Engineer: The target is a death domain-containing protein from octopus: MAQVECSKLNEELLEKVSKKIGNRWQQIGRELELKQAQLEVFKKDFPNDHIKHAHLMLLKWFTTCDPAKRTLKTLRDALEDAECTEAVACLPSEAK

The starting binder is a nanobody, numbered sequentially along its chain: QVQLQESGGGLVQPGGSLRLSCAASGFIENIDDQRWYRQAPGEEREFVAFIFIPFGVTNYADSVKGRFTISRDNGKNTLYLQMNSLKPEDTAVYFCVAEDRDGELSWGQGTQVTVSS

Modelled complex:
């Protein structure tokens, strides 16, 4: 369990990240293992509001993912795979 | 296996208020978020409000923002919708919805809200 990463991974960070995702929010949601049907519900409920889409998608992932995957690394990997460099820049550095 | 029961609907004059309740029972430990939808006769179902249970983060349709408030009493597993400044266009059947971690939706049977002068 990544308890230290969970304290840095929080709602405030997800809100910051959501503002940098843009129209790639569905791709990132699928990388975070959300089902396409869940993503379509957000799209239907909030037409043309990509920031709200991204925010709700990230919150859905955060609340429903396996606790072992609720980590900064998981989020970073998904953002990097989607080439969301501005969003990756929002993430805190992991201590080495 | 979540059962949802709405209550609190009724007839109200424009400008009035109602508070809807939705009691959840059954297998409730897996519920991650809840929503209110509404459907007027002959229309498609419309999103009204959303709440994430762990954080209490809320979101609203533009048509109700500032007038409606979603909330949840986690100790009673009861979802609420406080509806203020009601308008005839708010007339609809209101449905409580819960989504579990698997993405499965559970729906209540609905409660009628009628706003008429």
């Amino acid at each position: 369990m990544a308890q230290v990463e969970c304290s840095k991974l929080n709602e405030e960070l997800l809100e910051k990240v959501s503002k940098k995702i843009g129209n790639r929010w569905q791709q990132i949601g699928r990388e975070l293992e959300l089902k396409q049907a869940q993503l379509e519900v957000f799209k239907k409920d909030f037409p043309n509001d990509h920031i709200k889409h991204a925010h709700l998608m990230l919150l859905k992932w955060f609340t429903t993912c396996d606790p072992a995957k609720r980590t900064l690394k998981t989020l970073r990997d998904a953002l990097e795979d989607a080439e969301c460099t501005e969003a990756v820049a929002c993430l805190p550095s992991e201590a080495k | 296996q979540v059962q949802l029961q709405e209550s609190g609907g009724g007839l109200v004059q424009p400008g009035g208020s109602l508070r809807l309740s939705c009691a959840a029972s059954g297998f409730i430990e897996n519920i991650d978020d809840q929503r209110w939808y509404r459907q007027a006769p002959g229309e498609e179902r419309e999103f009204v409000a959303f709440i994430f249970i762990p954080f209490g983060v809320t979101n609203y349709a533009d048509s109700v923002k500032g007038r409606f408030t979603i909330s949840r009493d986690n100790g009673k597993n009861t979802l609420y919708l406080q509806m203020n400044s009601l308008k005839p266009e708010d007339t609809a059947v209101y449905f409580c919805v819960a989504e579990d971690r698997d993405g499965e939706l559970s729906w209540g049977q609905g409660t009628q809200v009628t706003v008429s002068s």

How does it sit?

Analyst: Every structure and binding effect here is computed, with nothing measured. The binder's CDR2 residues F50, F52, P54, F55, V57 and N59 cover a mostly helical patch including target L56, L59, F62 and T63. Binder D33 and E99 form salt bridges with target K60, while framework Y37 and F47 meet target D45.

Engineer: Round one brings D100->E and G103->L in CDR3. Better, worse or tie?

Analyst: A predicted tie, so the start remains the current lead. Binder position 100 loses its faint touch on target K60. Leucine adds packing against target K35 and Q38, which glycine scarcely reached, but binder D32 and V57 each lose a contact.

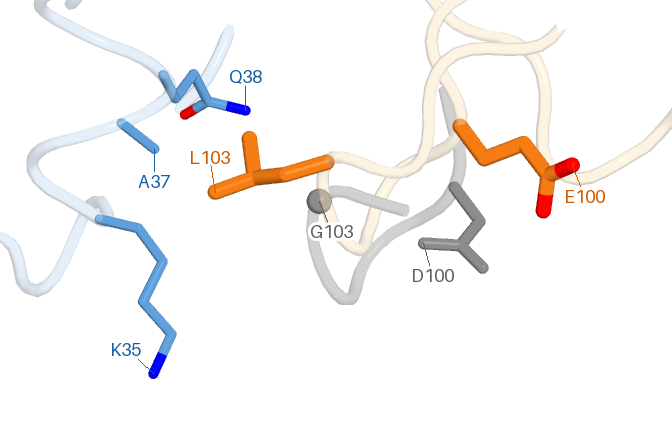
G103->L and D100->E near target K35, A37 and Q38, with old side chains gray, new ones orange and target residues blue. In every panel, a dashed line is a polar contact in that particular model; some don't hold up in repeat predictions, and the text doesn't count them.

Engineer: Do P54->R in CDR2 and D102->Q in CDR3 damage binding?

Analyst: They don't; predicted binding improves, making this the current lead. Binder Q102 keeps its backbone hydrogen bond to target K35. R54 trades proline's packing on target T63 for a spot near the like-charged target R70, which hardly explains a gain. New contacts elsewhere may, including binder D32's hydrogen bond to target T63.

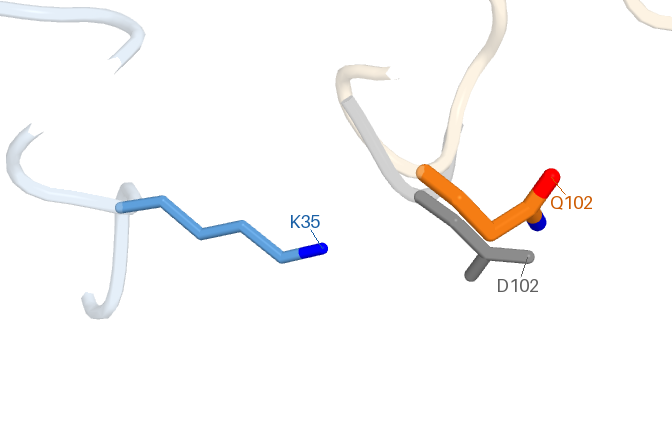
D102->Q beside target K35.

Engineer: Does binding rise after D33->R and R35->K in CDR1?

Analyst: No, the prediction falls sharply, with no reliable pose. Binder D33 paired with target K60, and R35 already put positive charge nearby. Reversing the charge at 33 plausibly turns attraction into repulsion.

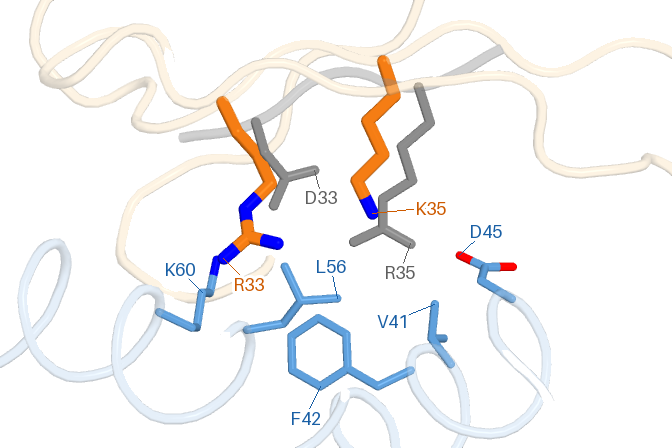
D33->R and R35->K near target V41, F42, D45, L56 and K60.

Engineer: I'm considering ordering R35->I in CDR1 with R101->T in CDR3. Better or worse than the current lead?

Analyst: Much worse in the prediction, and its placement is uncertain. Isoleucine removes a positive charge near target K60, but threonine is probably too short to keep binder R101's hydrogen bond to the backbone of target T63. Either change could be responsible.

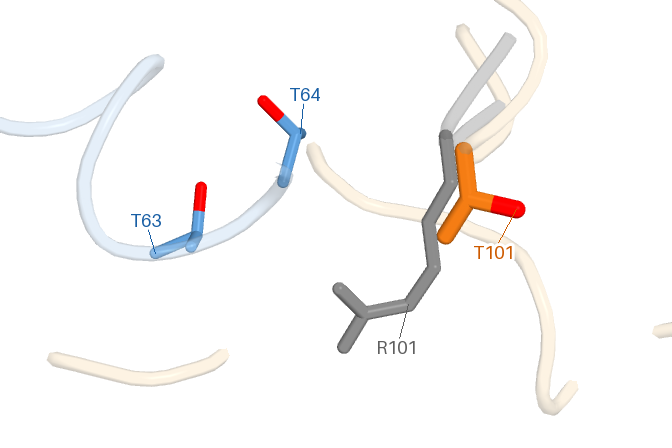
R101->T laid onto the earlier pose, beside target T63 and T64.

Engineer: Any binding penalty from F50->V and I53->V in CDR2?

Analyst: None; it's a predicted bonus, and this becomes the current lead. Binder F50 rested on target F42 and L56, whereas valine only grazes L56. Position 53 has no steady contact either way. Less bulk may let the loop settle, since binder F52, F55 and V57 pick up target T63, R70 and E11 respectively, though other contacts go.

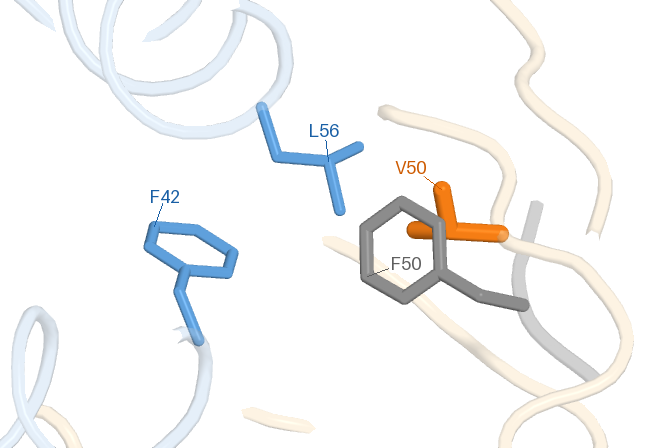
F50->V beside target F42 and L56.

Engineer: How would you tag F52->H with F55->W in CDR2?

Analyst: Far worse, as modelled. The pose shifts, and binder H52 hydrogen-bonds to target T63 but gives up phenylalanine's packing on target L59 and K60. W55 keeps target F62 and T63 while swapping M1 and R70 for E11 and L59. A polar ring may cover this patch poorly.

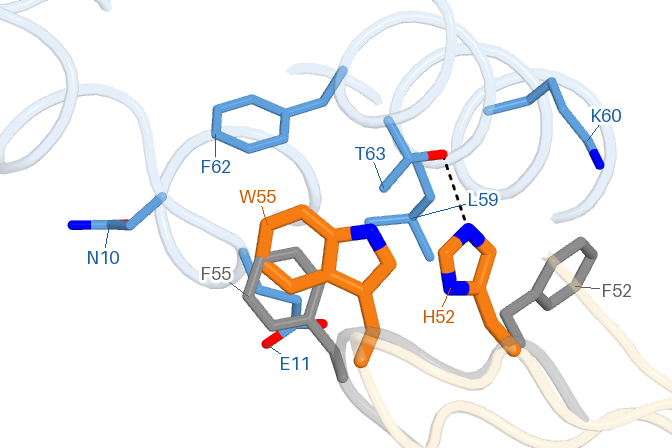
F55->W and F52->H, with the old binder laid onto the new pose, near target E11, L59, K60, F62 and T63.

Engineer: Assess whether R54->K with F55->Y, both in CDR2, hurts binding.

Analyst: It does; predicted binding suffers. Lysine leaves the like charge near target R70. Tyrosine holds target F62 and T63 but loses M1 and R70, perhaps because its hydroxyl fits awkwardly.

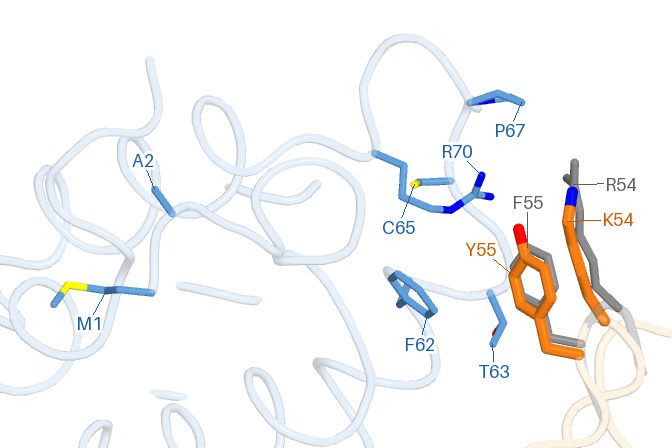
F55->Y and R54->K near target M1, F62, T63 and R70.

Engineer: Is binding any higher after D32->Y in CDR1 and L105->I in CDR3?

Analyst: No, computed binding drops steeply and no dependable pose emerges. Binder D32 lay against target T64, while L105 only brushed target V41. A large ring replacing a small acid may crowd that spot.

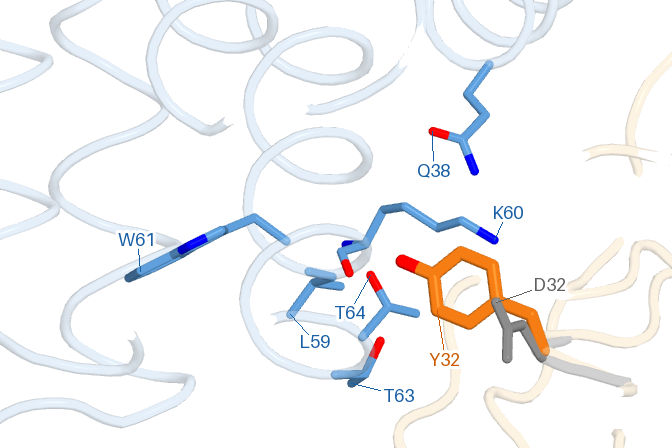
D32->Y laid onto the earlier pose, near target K60, T63 and T64.

Engineer: Before I order F52->W with V57->I in CDR2, is it better or worse than the current lead?

Analyst: Worse, by a wide predicted margin. Binder W52 still covers target L59, K60 and T63. I57 keeps valine's contacts and adds target F62, which binder F55 loses. Crowding is possible, but such similar contacts leave the large drop unexplained.

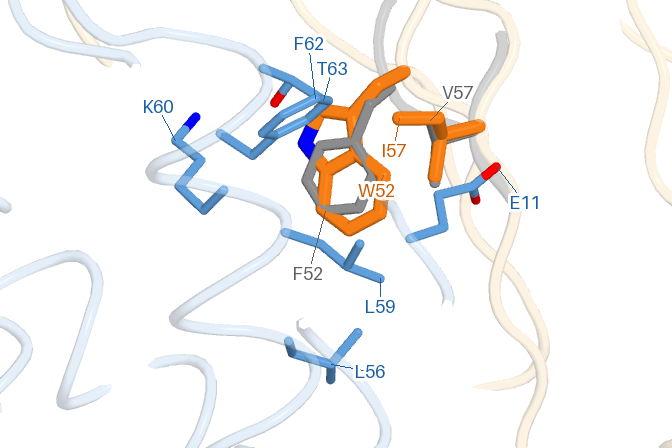
F52->W and V57->I near target E11, L59, K60, F62 and T63.

Engineer: Is there a cost to R54->M and F55->S in CDR2?

Analyst: Yes, a heavy predicted penalty, with no trustworthy pose. Methionine removes the like charge near target R70, but small, polar serine probably cannot replace binder F55's packing on target M1, F62, T63 and R70.

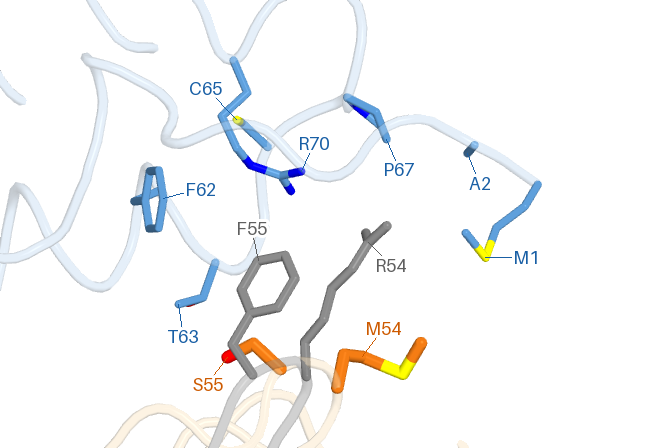
F55->S and R54->M near target M1, F62, T63 and R70.

Engineer: Take D33->S in CDR1 with G103->R in CDR3. Better, worse or tie?

Analyst: Much worse, by prediction. Binder S33 scarcely reaches target K60, so that salt bridge is gone. R103 adds packing on target L34 and hydrogen bonds to target T64 and the E33 backbone. These apparently cannot make up for the lost charge pair, or are themselves disruptive.

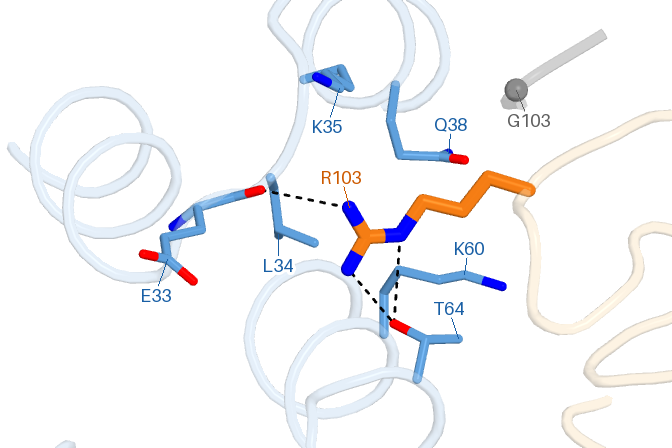
G103->R near target E33, L34, K35, Q38 and T64.

Engineer: Do F52->L and F55->Y in CDR2 harm binding?

Analyst: They do; modelled binding suffers badly, and the pose is unresolved. Binder F52 spanned target L59, K60 and T63, which leucine may cover less well. The tyrosine, replacing the ring on target F62, also featured in an earlier losing pair.

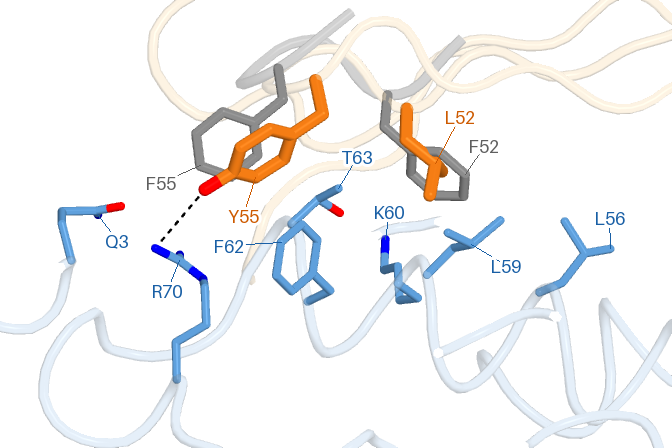
F55->Y and F52->L near target L59, K60, F62, T63 and R70.

Engineer: Does binding go up with V50->W in CDR2 and G103->H in CDR3?

Analyst: No, it's predicted to fall a long way. Binder W50 reaches target F42, and H103 lies against target K35, Q38 and T64, hydrogen-bonding to Q38. The smaller residues made almost no contact, so the added bulk may hinder seating; binder F55 loses target R70.

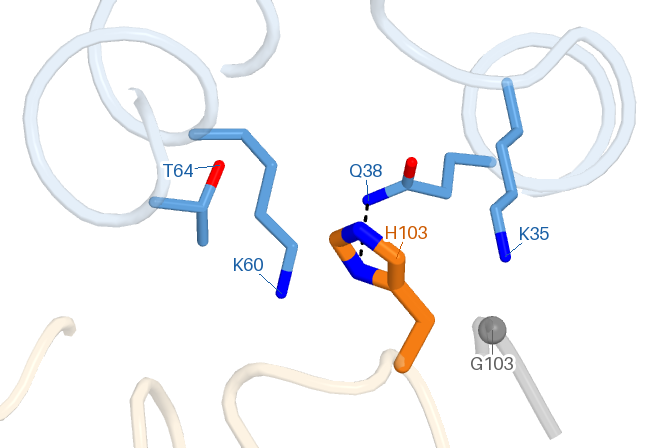
G103->H near target K35, Q38, K60 and T64.

Engineer: I might order D32->Q in CDR1 with R54->I in CDR2. How does it compare with the current lead?

Analyst: Worse; expected binding drops. Binder Q32 still rests on target T64, while I54 removes the like charge near target R70 and just grazes T63. The contacts don't explain this, though losing an acid near target K60 could matter.

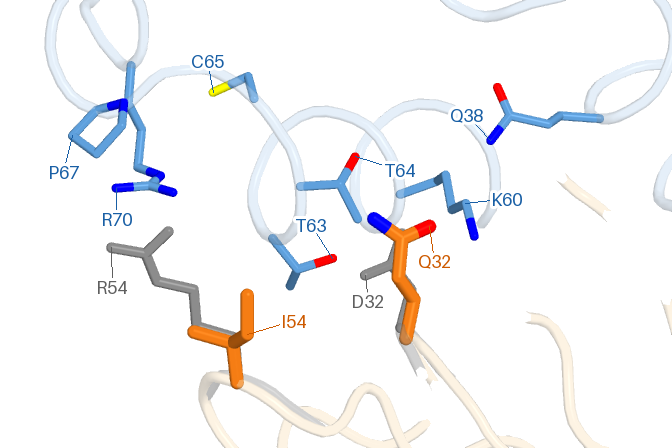
R54->I and D32->Q near target K60, T63, T64 and R70.

Engineer: Any penalty from V50->P and R54->T in CDR2?

Analyst: Yes, a large one in the prediction, with no convincing pose. Binder V50 hardly met target L56, but proline removes a backbone hydrogen-bond donor and could distort the strand. Threonine removes the charge near target R70, with no separable effect.

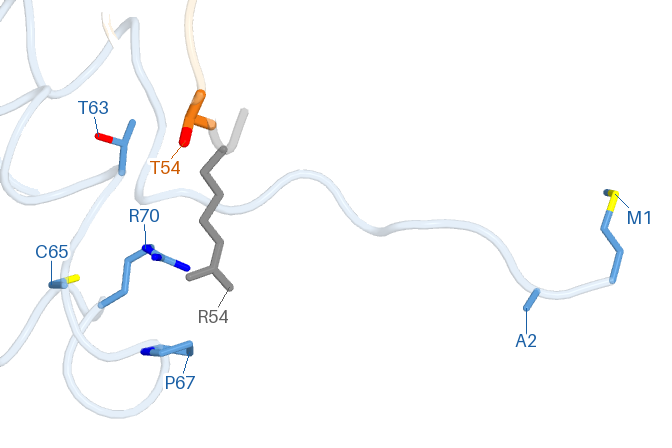
R54->T near target T63, C65, P67 and R70.

Engineer: Tag F55->L with N59->L in CDR2: better, worse or tie?

Analyst: Far better, as predicted, so it becomes the current lead. Binder L55 keeps target F62 and T63 while releasing M1 and R70. At binder position 59, leucine gives up asparagine's hydrogen bond to target K52 and packs against target H55 as well as L56. Binder D32 regains its hydrogen bond to target T63. Compact nonpolar side chains plausibly suit this surface, though neither change can be credited alone.

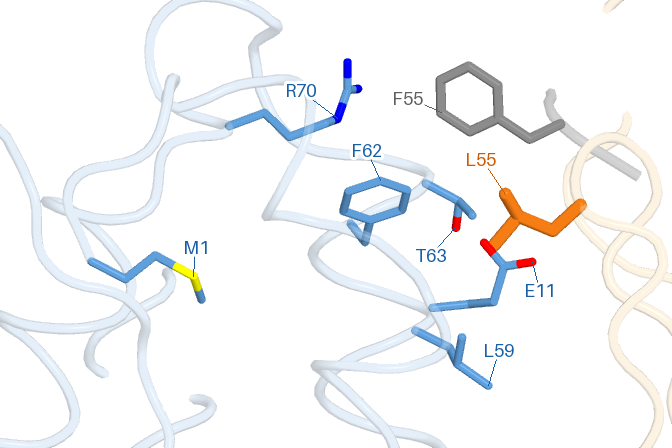
F55->L near target M1, E11, L59, F62, T63 and R70.

Engineer: Which design is best overall?

Analyst: That one. It carries F50->V, I53->V, P54->R, F55->L, N59->L and D102->Q, has a confidently modelled interface, and is predicted to bind far better than the start: QVQLQESGGGLVQPGGSLRLSCAASGFIENIDDQRWYRQAPGEEREFVAVIFVRLGVTLYADSVKGRFTISRDNGKNTLYLQMNSLKPEDTAVYFCVAEDRQGELSWGQGTQVTVSS

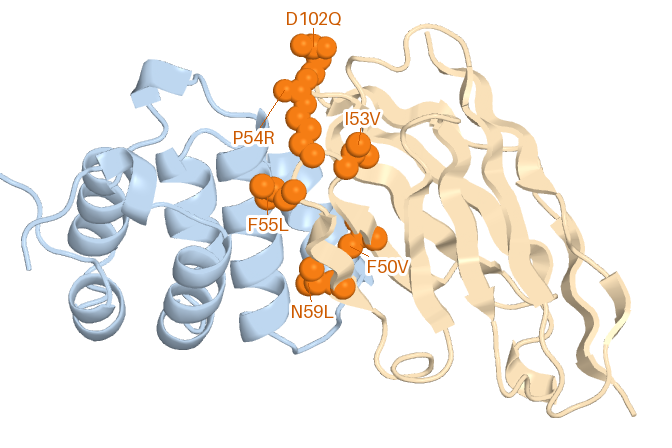
The final complex, with the target pale blue, the binder pale orange and side chains that differ from the start as orange spheres.

Engineer: What does this target want from a binder?

Analyst: The predictions favor nonpolar cover over target H55, L56, L59, F62 and T63, supplied by binder F52, L55, V57 and L59, with a small valine at 50. They favor acids at binder 32, 33 and 99 around target K60. Framework Y37 and F47, never varied, hold target D45 and F46, while binder D62 pairs with target K52.

Changes always came in pairs, so the cautions are inferences. Avoid removing the acids, replacing F52, putting tryptophan or proline at 50, or putting tryptophan, tyrosine or serine at 55. Every pair that replaced R54 did worse despite its like-charged neighbor, and extra contacts from binder position 103 never came with a predicted gain.